# Substitutions in a nanobody directed at a DUF7668 domain-containing protein

The target was a DUF7668 domain-containing protein from Spirosomataceae, or possibly one domain of it.

Target sequence: MEKNKIEITVKYLLKLIINHQFDLIFENNLYKKISKEDFEEEVLTHPGKLTMPPIYQLNNLDFYETNFDNQVWVDVPLWFDHKESDLTLSCLIYNVNEEEYKYSIEDIHVL

Starting nanobody, numbered sequentially along the chain: EVQLVESGGGVVQPGGSLRLSCVASRIDLSLLVIAWYRQTPGNQRDWLATIEDDGSANYADSVKGRFTVSRDNAKNTVYLQMNSLRPEDTALYYCRDRFGVYWGQGTLVTVSS

Predicted complex (target, then binder):
Amino acid sequence: MEKNKIEITVKYLLKLIINHQFDLIFENNLYKKISKEDFEEEVLTHPGKLTMPPIYQLNNLDFYETNFDNQVWVDVPLWFDHKESDLTLSCLIYNVNEEEYKYSIEDIHVL
Amino acid sequence: EVQLVESGGGVVQPGGSLRLSCVASRIDLSLLVIAWYRQTPGNQRDWLATIEDDGSANYADSVKGRFTVSRDNAKNTVYLQMNSLRPEDTALYYCRDRFGVYWGQGTLVTVSS
């Protein structure tokens, strides 16, 4: 899976989380590993205002290949008040075809 | 619930033009990347065009130069301007969020004399 496609998907999710679009995030969520309500609670109860990570973070995301060729696991630290936090989003990113990506929210947790 | 609704389809002669609309509800369209697709009976949906949240656009070779995608965020709407229409453009047309998993009802375009 190409690195830019991973970054596109992560930027989409972060933009929607920052704008509190949890209904859309979970409408498009391929598998129900975590509830919208639990995810929303973890994000909204964290102190500070959610902000977009700097470009160097987005260019250096931790991703892991799985047993399936069309998916990767990505861990994305959330940033609050322009500071990296230990609250981490874990998601699977699927490459369906060249113009279509899908994702699954796997977990949100403190490292 | 977020919805994207297609409209503007109809019957047009070869060489004619139509403008399709994709109206978003319950979400600010400026947050989305929208793509247009079309489908004929018995075939898969074909990607046609994508418009990014910053307004930049990409097109499939089959429609490049004839179709133009644009956005009007104040109206929460994306448009597909279709010019120089051909009988092979006859199809059901859909818009969707790039990451969307659901399809709307679409809008039918028929190009015939």

All structures and changes in binding were predicted computationally, and none was confirmed by measurement.

## L31Y/F99R

Predicted binding after L31Y/F99R was far worse than that of the starting design. In the binder, L31 of CDR1 had rested against target K15, L16, N19 and Q21, and F99 of CDR3 among target I8, T9, Y12, Y101 and Y103. The candidate could not be placed reliably on the target. Arginine probably suited the largely nonpolar surroundings of F99 poorly, although the bulkier tyrosine at position 31 may also have contributed.

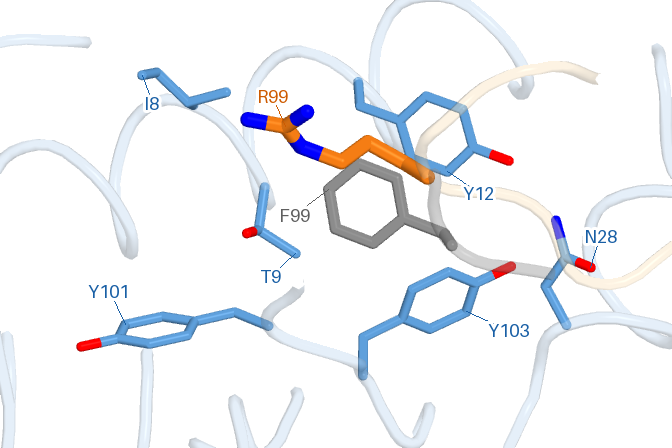
F99R among target I8, T9, Y12, Y101 and Y103, with the old side chain in gray, the new one in orange and target residues in blue. Here and below, any dashes link polar atoms that lie close in one sampled model; some don't hold up in repeat predictions, and the text doesn't count them.

## D53Y

The computed effect of D53Y on binding was strongly favorable. This CDR2 aspartate had formed a salt bridge with target K15, whereas tyrosine lay against both K11 and K15. Lysine carries its charge on a long hydrocarbon stem, and covering those stems with a ring may have been worth more than an exposed ion pair. Elsewhere, binder I27 left target L24, binder S30 and D97 lost hydrogen bonds to target K15 and N28, respectively, and binder R98 approached the like-charged target K5. The candidate nevertheless became the best design so far.

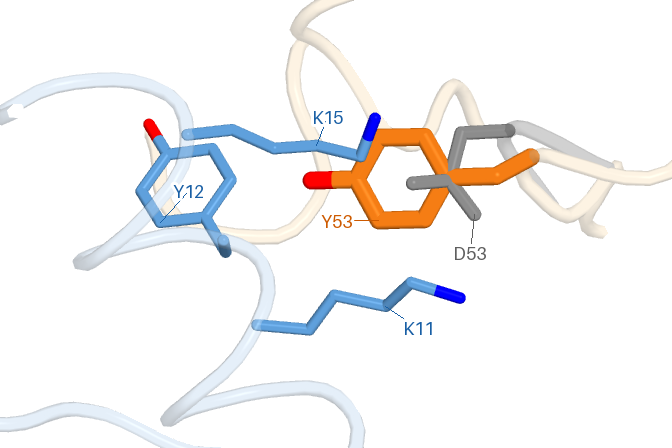
D53Y beside target K11, Y12 and K15, with the old binder superposed on the new pose.

## Y102F

After Y102F, the binder was expected to bind much more loosely. Its CDR3 tyrosine had leaned on target E27, while phenylalanine settled against target L24. Since only a hydroxyl was removed, a polar tip appeared useful near the glutamate, though this shift alone hardly explained so large a loss.

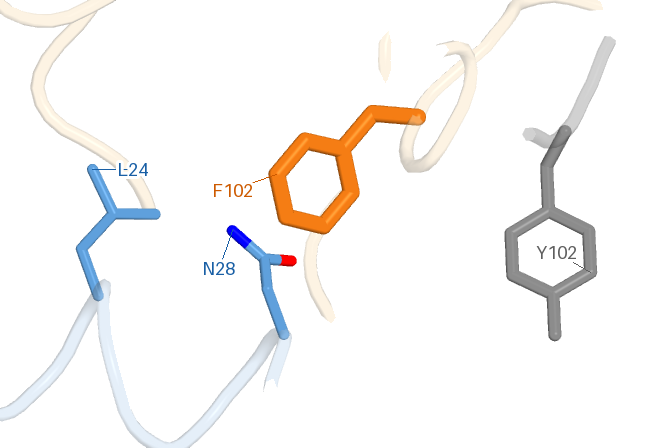
Y102F near target L24 and N28, with the old binder superposed on the new pose.

## D97S/R98Y

Modelled binding after D97S/R98Y fell far below that of the best design so far. In CDR3, D97 had lain against target Y12 and hydrogen-bonded to it, while R98 had bonded to the backbone of target E99, close to target K5. No dependable binding arrangement emerged. Serine may have been too short to maintain the Y12 interaction, but the pair did not separate the two effects.

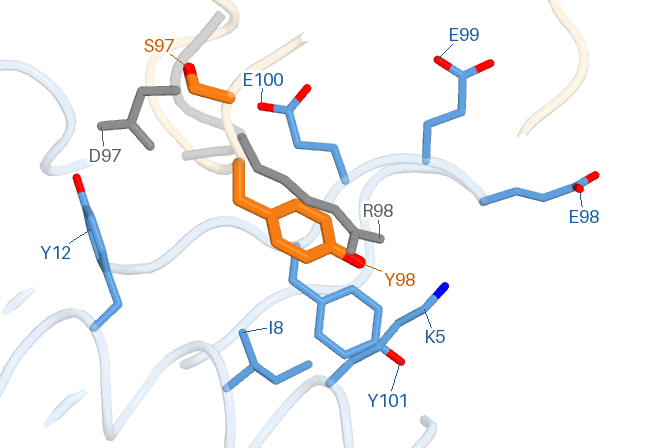
D97S/R98Y with target K5, Y12, E99, E100 and Y101.

## Y53H/F99R

Y53H/F99R was evaluated for its effect on binding, and the prediction was strongly unfavorable. Binder Y53 had covered target K11 and K15, and F99 had nestled against target I8, T9, Y12 and Y101. The new complex was too uncertain to assign contacts. The recurrence of F99R in a large loss cast suspicion on a charge there, without clearing the histidine.

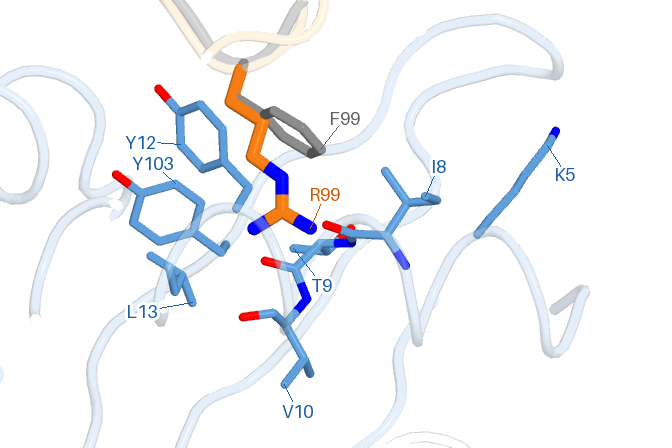
F99R near target I8, T9, Y12 and Y103, with the candidate overlaid on the earlier pose.

## D97L

With D97L, the binder was predicted to bind far more weakly. Leucine resembles aspartate in shape but could not reproduce its hydrogen bond to target Y12, and the model found no convincing placement for the candidate. This single substitution suggested that position 97 needed a suitably placed hydrogen-bond acceptor, a reading also consistent with D97S/R98Y.

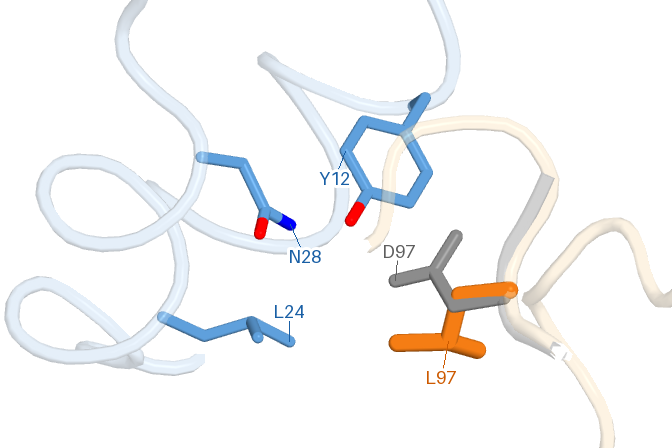
D97L near target Y12, L24 and N28, with the candidate overlaid on the earlier pose.

## E52I

Computed binding after E52I was better than that of the best design so far. The CDR2 glutamate had only grazed target I8, whereas isoleucine packed against it, plausibly giving that nonpolar side chain a better-matched neighbor. Binder Y102 also gained a hydrogen bond to target E27. E52I was carried forward with D53Y.

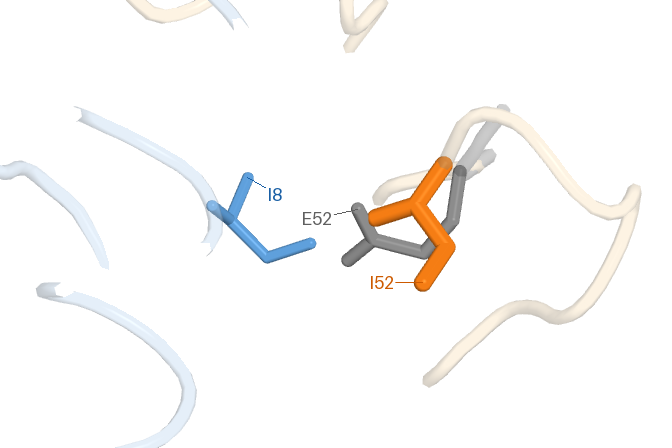
E52I beside target I8.

## V101F

The predicted effect of V101F was neutral. The CDR3 valine had made marginal contact with target E27, N28 and K102. Phenylalanine rested on target N28, L30 and K102, but the neighboring binder Y102 lost its packing and hydrogen bond with target E27. The gain and loss may have cancelled, and valine was retained.

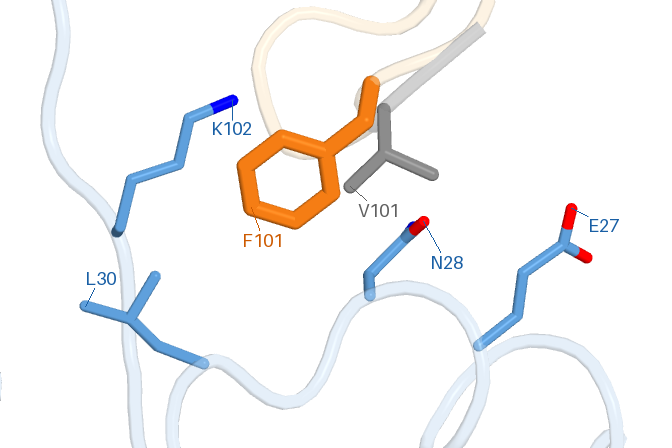
V101F among target E27, N28, L30 and K102.

## I27L/F99L

After I27L/F99L, much looser binding was expected. Binder I27, in CDR1, had only brushed target L16, Q21 and L24, while F99 had been seated against target T9, Y12 and Y101. The candidate's position on the target was unresolved. Loss of the more closely engaged aromatic ring seemed the likelier cause, although neither substitution was tested alone.

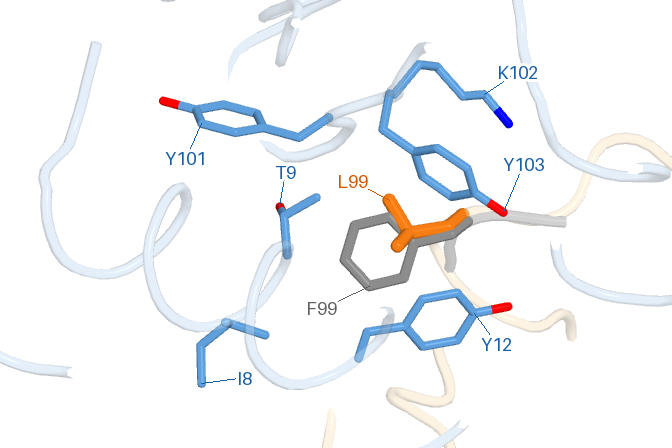
F99L among target T9, Y12 and Y101, with the candidate overlaid on the earlier pose.

## F99L/G100K

Predicted binding with F99L/G100K was far poorer than that of the best design so far. Besides removing the ring that met target T9, Y12 and Y101, the pair replaced a CDR3 glycine whose backbone had hydrogen-bonded to target K102. No trustworthy complex resulted. Reduced packing, crowding by the new lysine or repulsion from K102 could each have played a part.

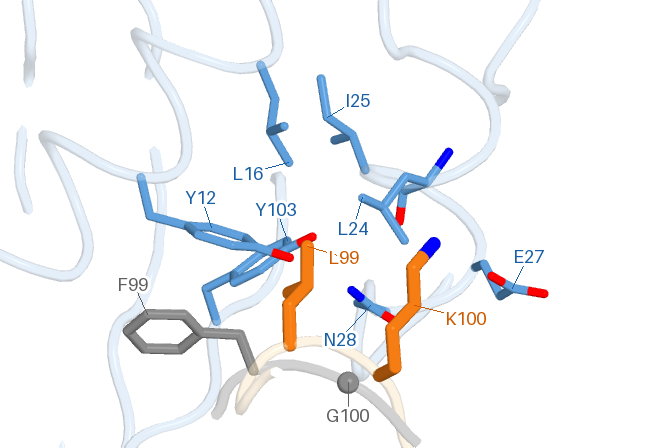
F99L/G100K near target Y12, L24, N28 and Y103, with the candidate overlaid on the earlier pose.

## V33I/V101F

V33I/V101F was assessed computationally as neutral for binding. In CDR1, V33 had lightly touched target I8 and Y12; isoleucine packed against I8, as binder Y53 now did too. F101 again reached target N28, L30 and K102, while binder Y102 again parted from target E27. The resemblance to V101F alone implied that V33I added little, and neither was kept.

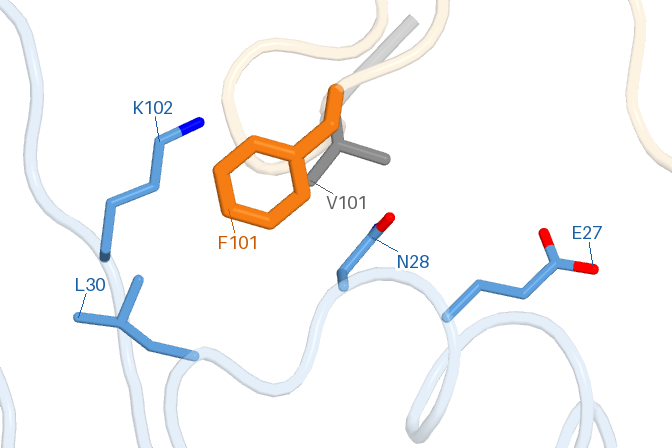
V101F with target E27, N28, L30 and K102.

## R96L

After R96L, the binder was predicted to hold the target much more loosely. The CDR3 arginine had formed a salt bridge with target E100, despite lying near the positive target K102. Leucine made no lasting contact, and binder Y102 lost its hydrogen bond to target E27. The attraction to E100 had presumably outweighed any repulsion from K102.

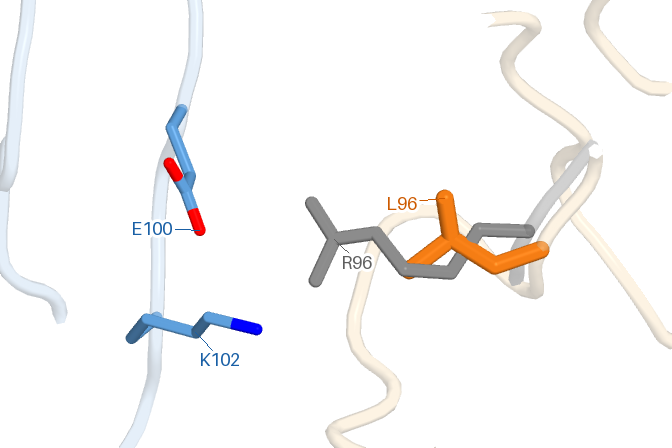
R96L beside target E100 and K102.

## I52F/F99L

Modelled binding after I52F/F99L was far worse than that of the best design so far. Binder I52 had met target I8, and F99 had met target T9, Y12 and Y101, but their replacements could not be located with confidence. F99L had now accompanied large losses with three different partners, suggesting that leucine could not stand in for the ring. The effect of I52F itself remained unknown.

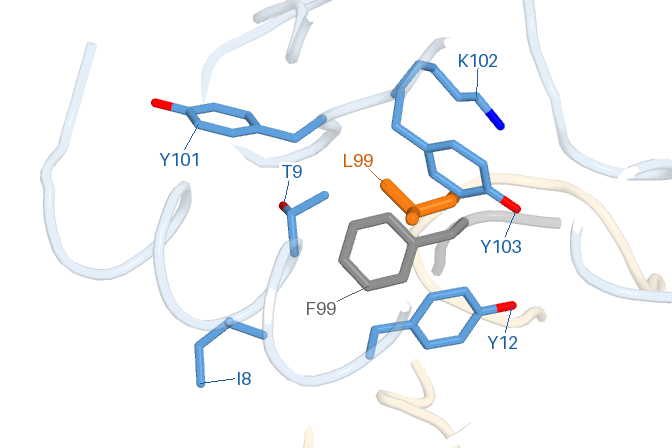
F99L near target I8, T9, Y12 and Y101, with the candidate overlaid on the earlier pose.

## F99Y

The prediction for F99Y was unfavorable. Tyrosine preserved the packing against target T9, Y12 and Y101 and extended it to Y103. It also hydrogen-bonded to the side chain and backbone of target T9 and, through its own backbone, to target K102. These added contacts did not explain the decline; stripping water from the hydroxyl may have cost more than the new bonds returned.

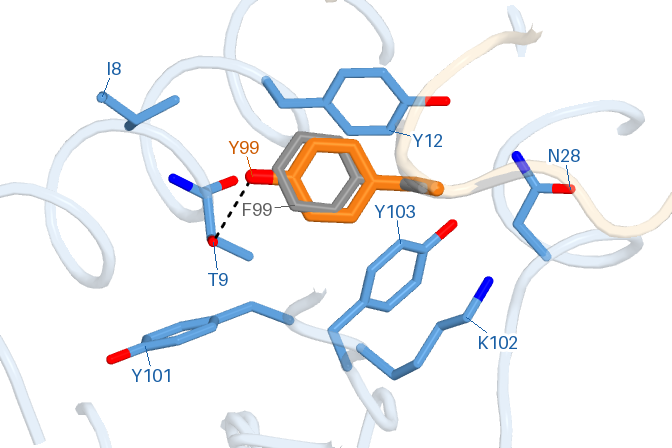
F99Y among target T9, Y12, Y101, K102 and Y103.

## G100S

With G100S, the binder was expected to bind about as before. The glycine's backbone hydrogen bond to target K102 gave way to glancing contacts with target N28 and K102, and binder Y102 lost its hydrogen bond to target E27. Neither bond therefore seemed indispensable, but serine offered no advantage and was not adopted.

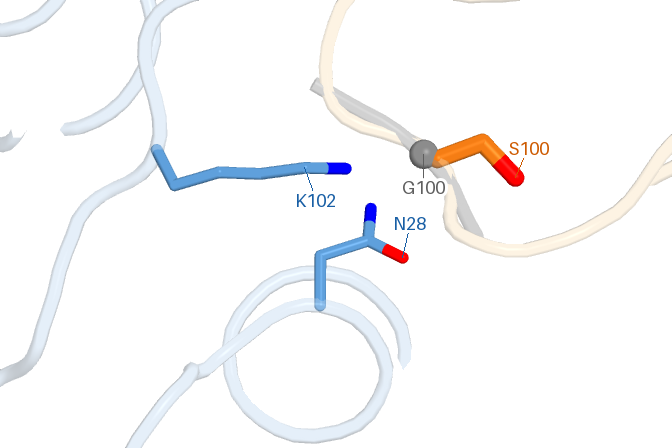
G100S beside target N28 and K102.

## S30G/Y53V

Computed binding after S30G/Y53V was much weaker than that of the best design so far. In CDR1, glycine lost the faint contact that S30 had made with target K15. At binder position 53, valine merely skimmed K15, where tyrosine had covered target K11 and K15. Valine was probably too short, although added loop flexibility from glycine could not be excluded.

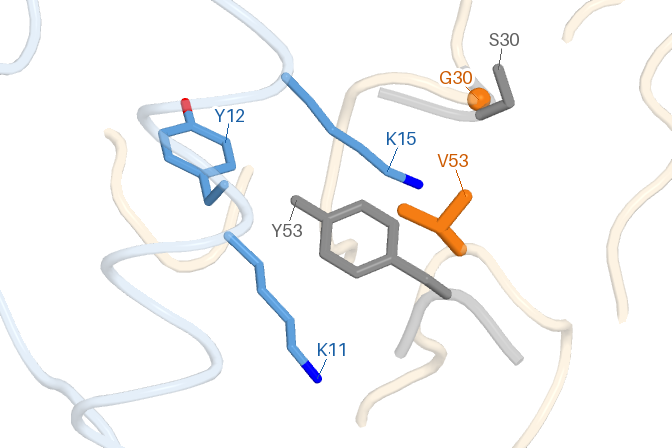
S30G/Y53V near target K11, Y12 and K15.

## N58K/R98Y

N58K/R98Y was evaluated for its effect on binding, and the prediction was favorable. In CDR2, N58 had made no persistent contact, whereas lysine formed salt bridges with target E2 and E99 and lay against E99. In CDR3, Y98 kept the arginine's hydrogen bond to the backbone of target E99, added another to that of E100, and packed against target E99 and Y101. It also removed a positive charge near target K5.

Either substitution could have supplied the gain, and both were carried forward. The tolerance of Y98 here pointed toward D97S as the source of the earlier D97S/R98Y loss.

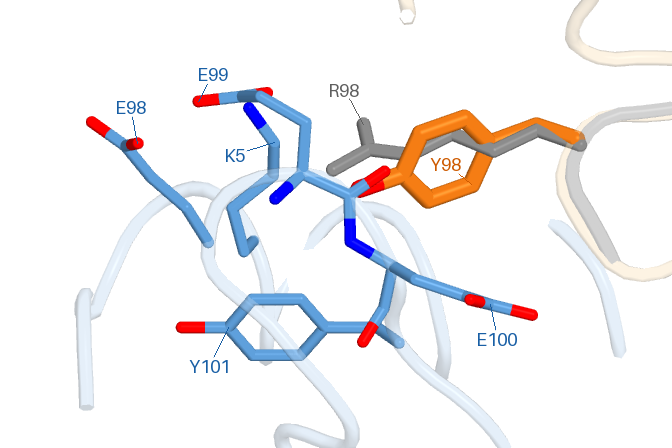
R98Y with target K5, E99, E100 and Y101.

## Y53E

After Y53E, the binder was predicted to bind more loosely. Glutamate replaced the tyrosine's packing against target K11 and K15 with salt bridges to both, and the backbone of binder S30 regained its hydrogen bond to K15. As with the original aspartate, pairing with the lysines' charges appeared less valuable than covering their stems, so tyrosine stayed.

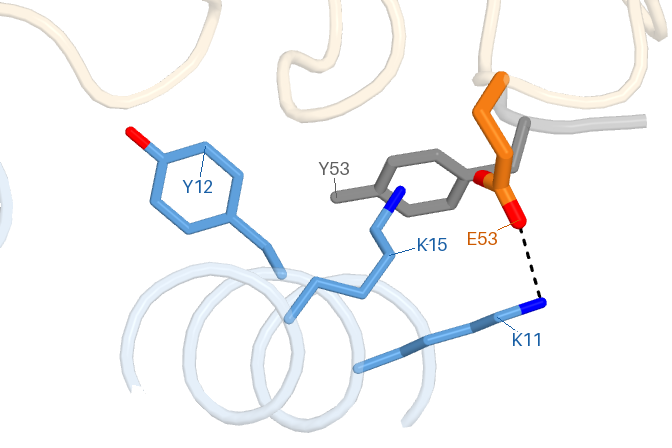
Y53E beside target K11, Y12 and K15.

## E52I/D53Y/N58K/R98Y

The best design overall carried E52I/D53Y/N58K/R98Y. It was predicted to bind far better than the starting nanobody, and its interface was modelled with confidence.

Final sequence: EVQLVESGGGVVQPGGSLRLSCVASRIDLSLLVIAWYRQTPGNQRDWLATIIYDGSAKYADSVKGRFTVSRDNAKNTVYLQMNSLRPEDTALYYCRDYFGVYWGQGTLVTVSS

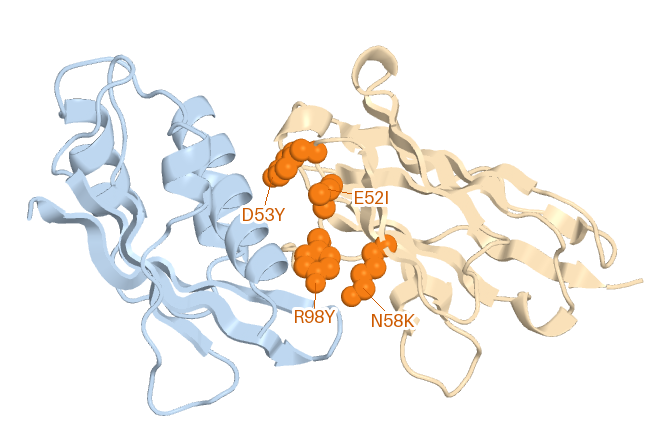
The whole final complex, with the target in pale blue, the binder in pale orange and side chains that differ from the start as orange spheres.

The predictions favored an interface centered on CDR3, with phenylalanine at binder position 99 among target I8, T9, Y12, Y101 and Y103, and aspartate at 97 bonded to target Y12. They also preferred arginine at 96 and tyrosine at 102, for less certain reasons: the salt bridge from R96 to target E100 was absent from the final model, and some candidates lost the bond from Y102 to target E27 without a net penalty.

Around this center, the models favored isoleucine at binder position 52 against target I8, and tyrosine at 53 across target K11 and K15. Lysine at 58 and tyrosine at 98 were favored as a pair, facing the acidic surface around target E2, E99 and E100.

The predictions argued against acidic residues at binder position 53, leucine at 96 or 97, adding a hydroxyl at 99 and removing one at 102. Arginine or leucine at 99 and valine at 53 also looked unsuitable, though they were tested only in pairs. Extra bulk at 33 and 101, or serine at 100, brought no computed benefit.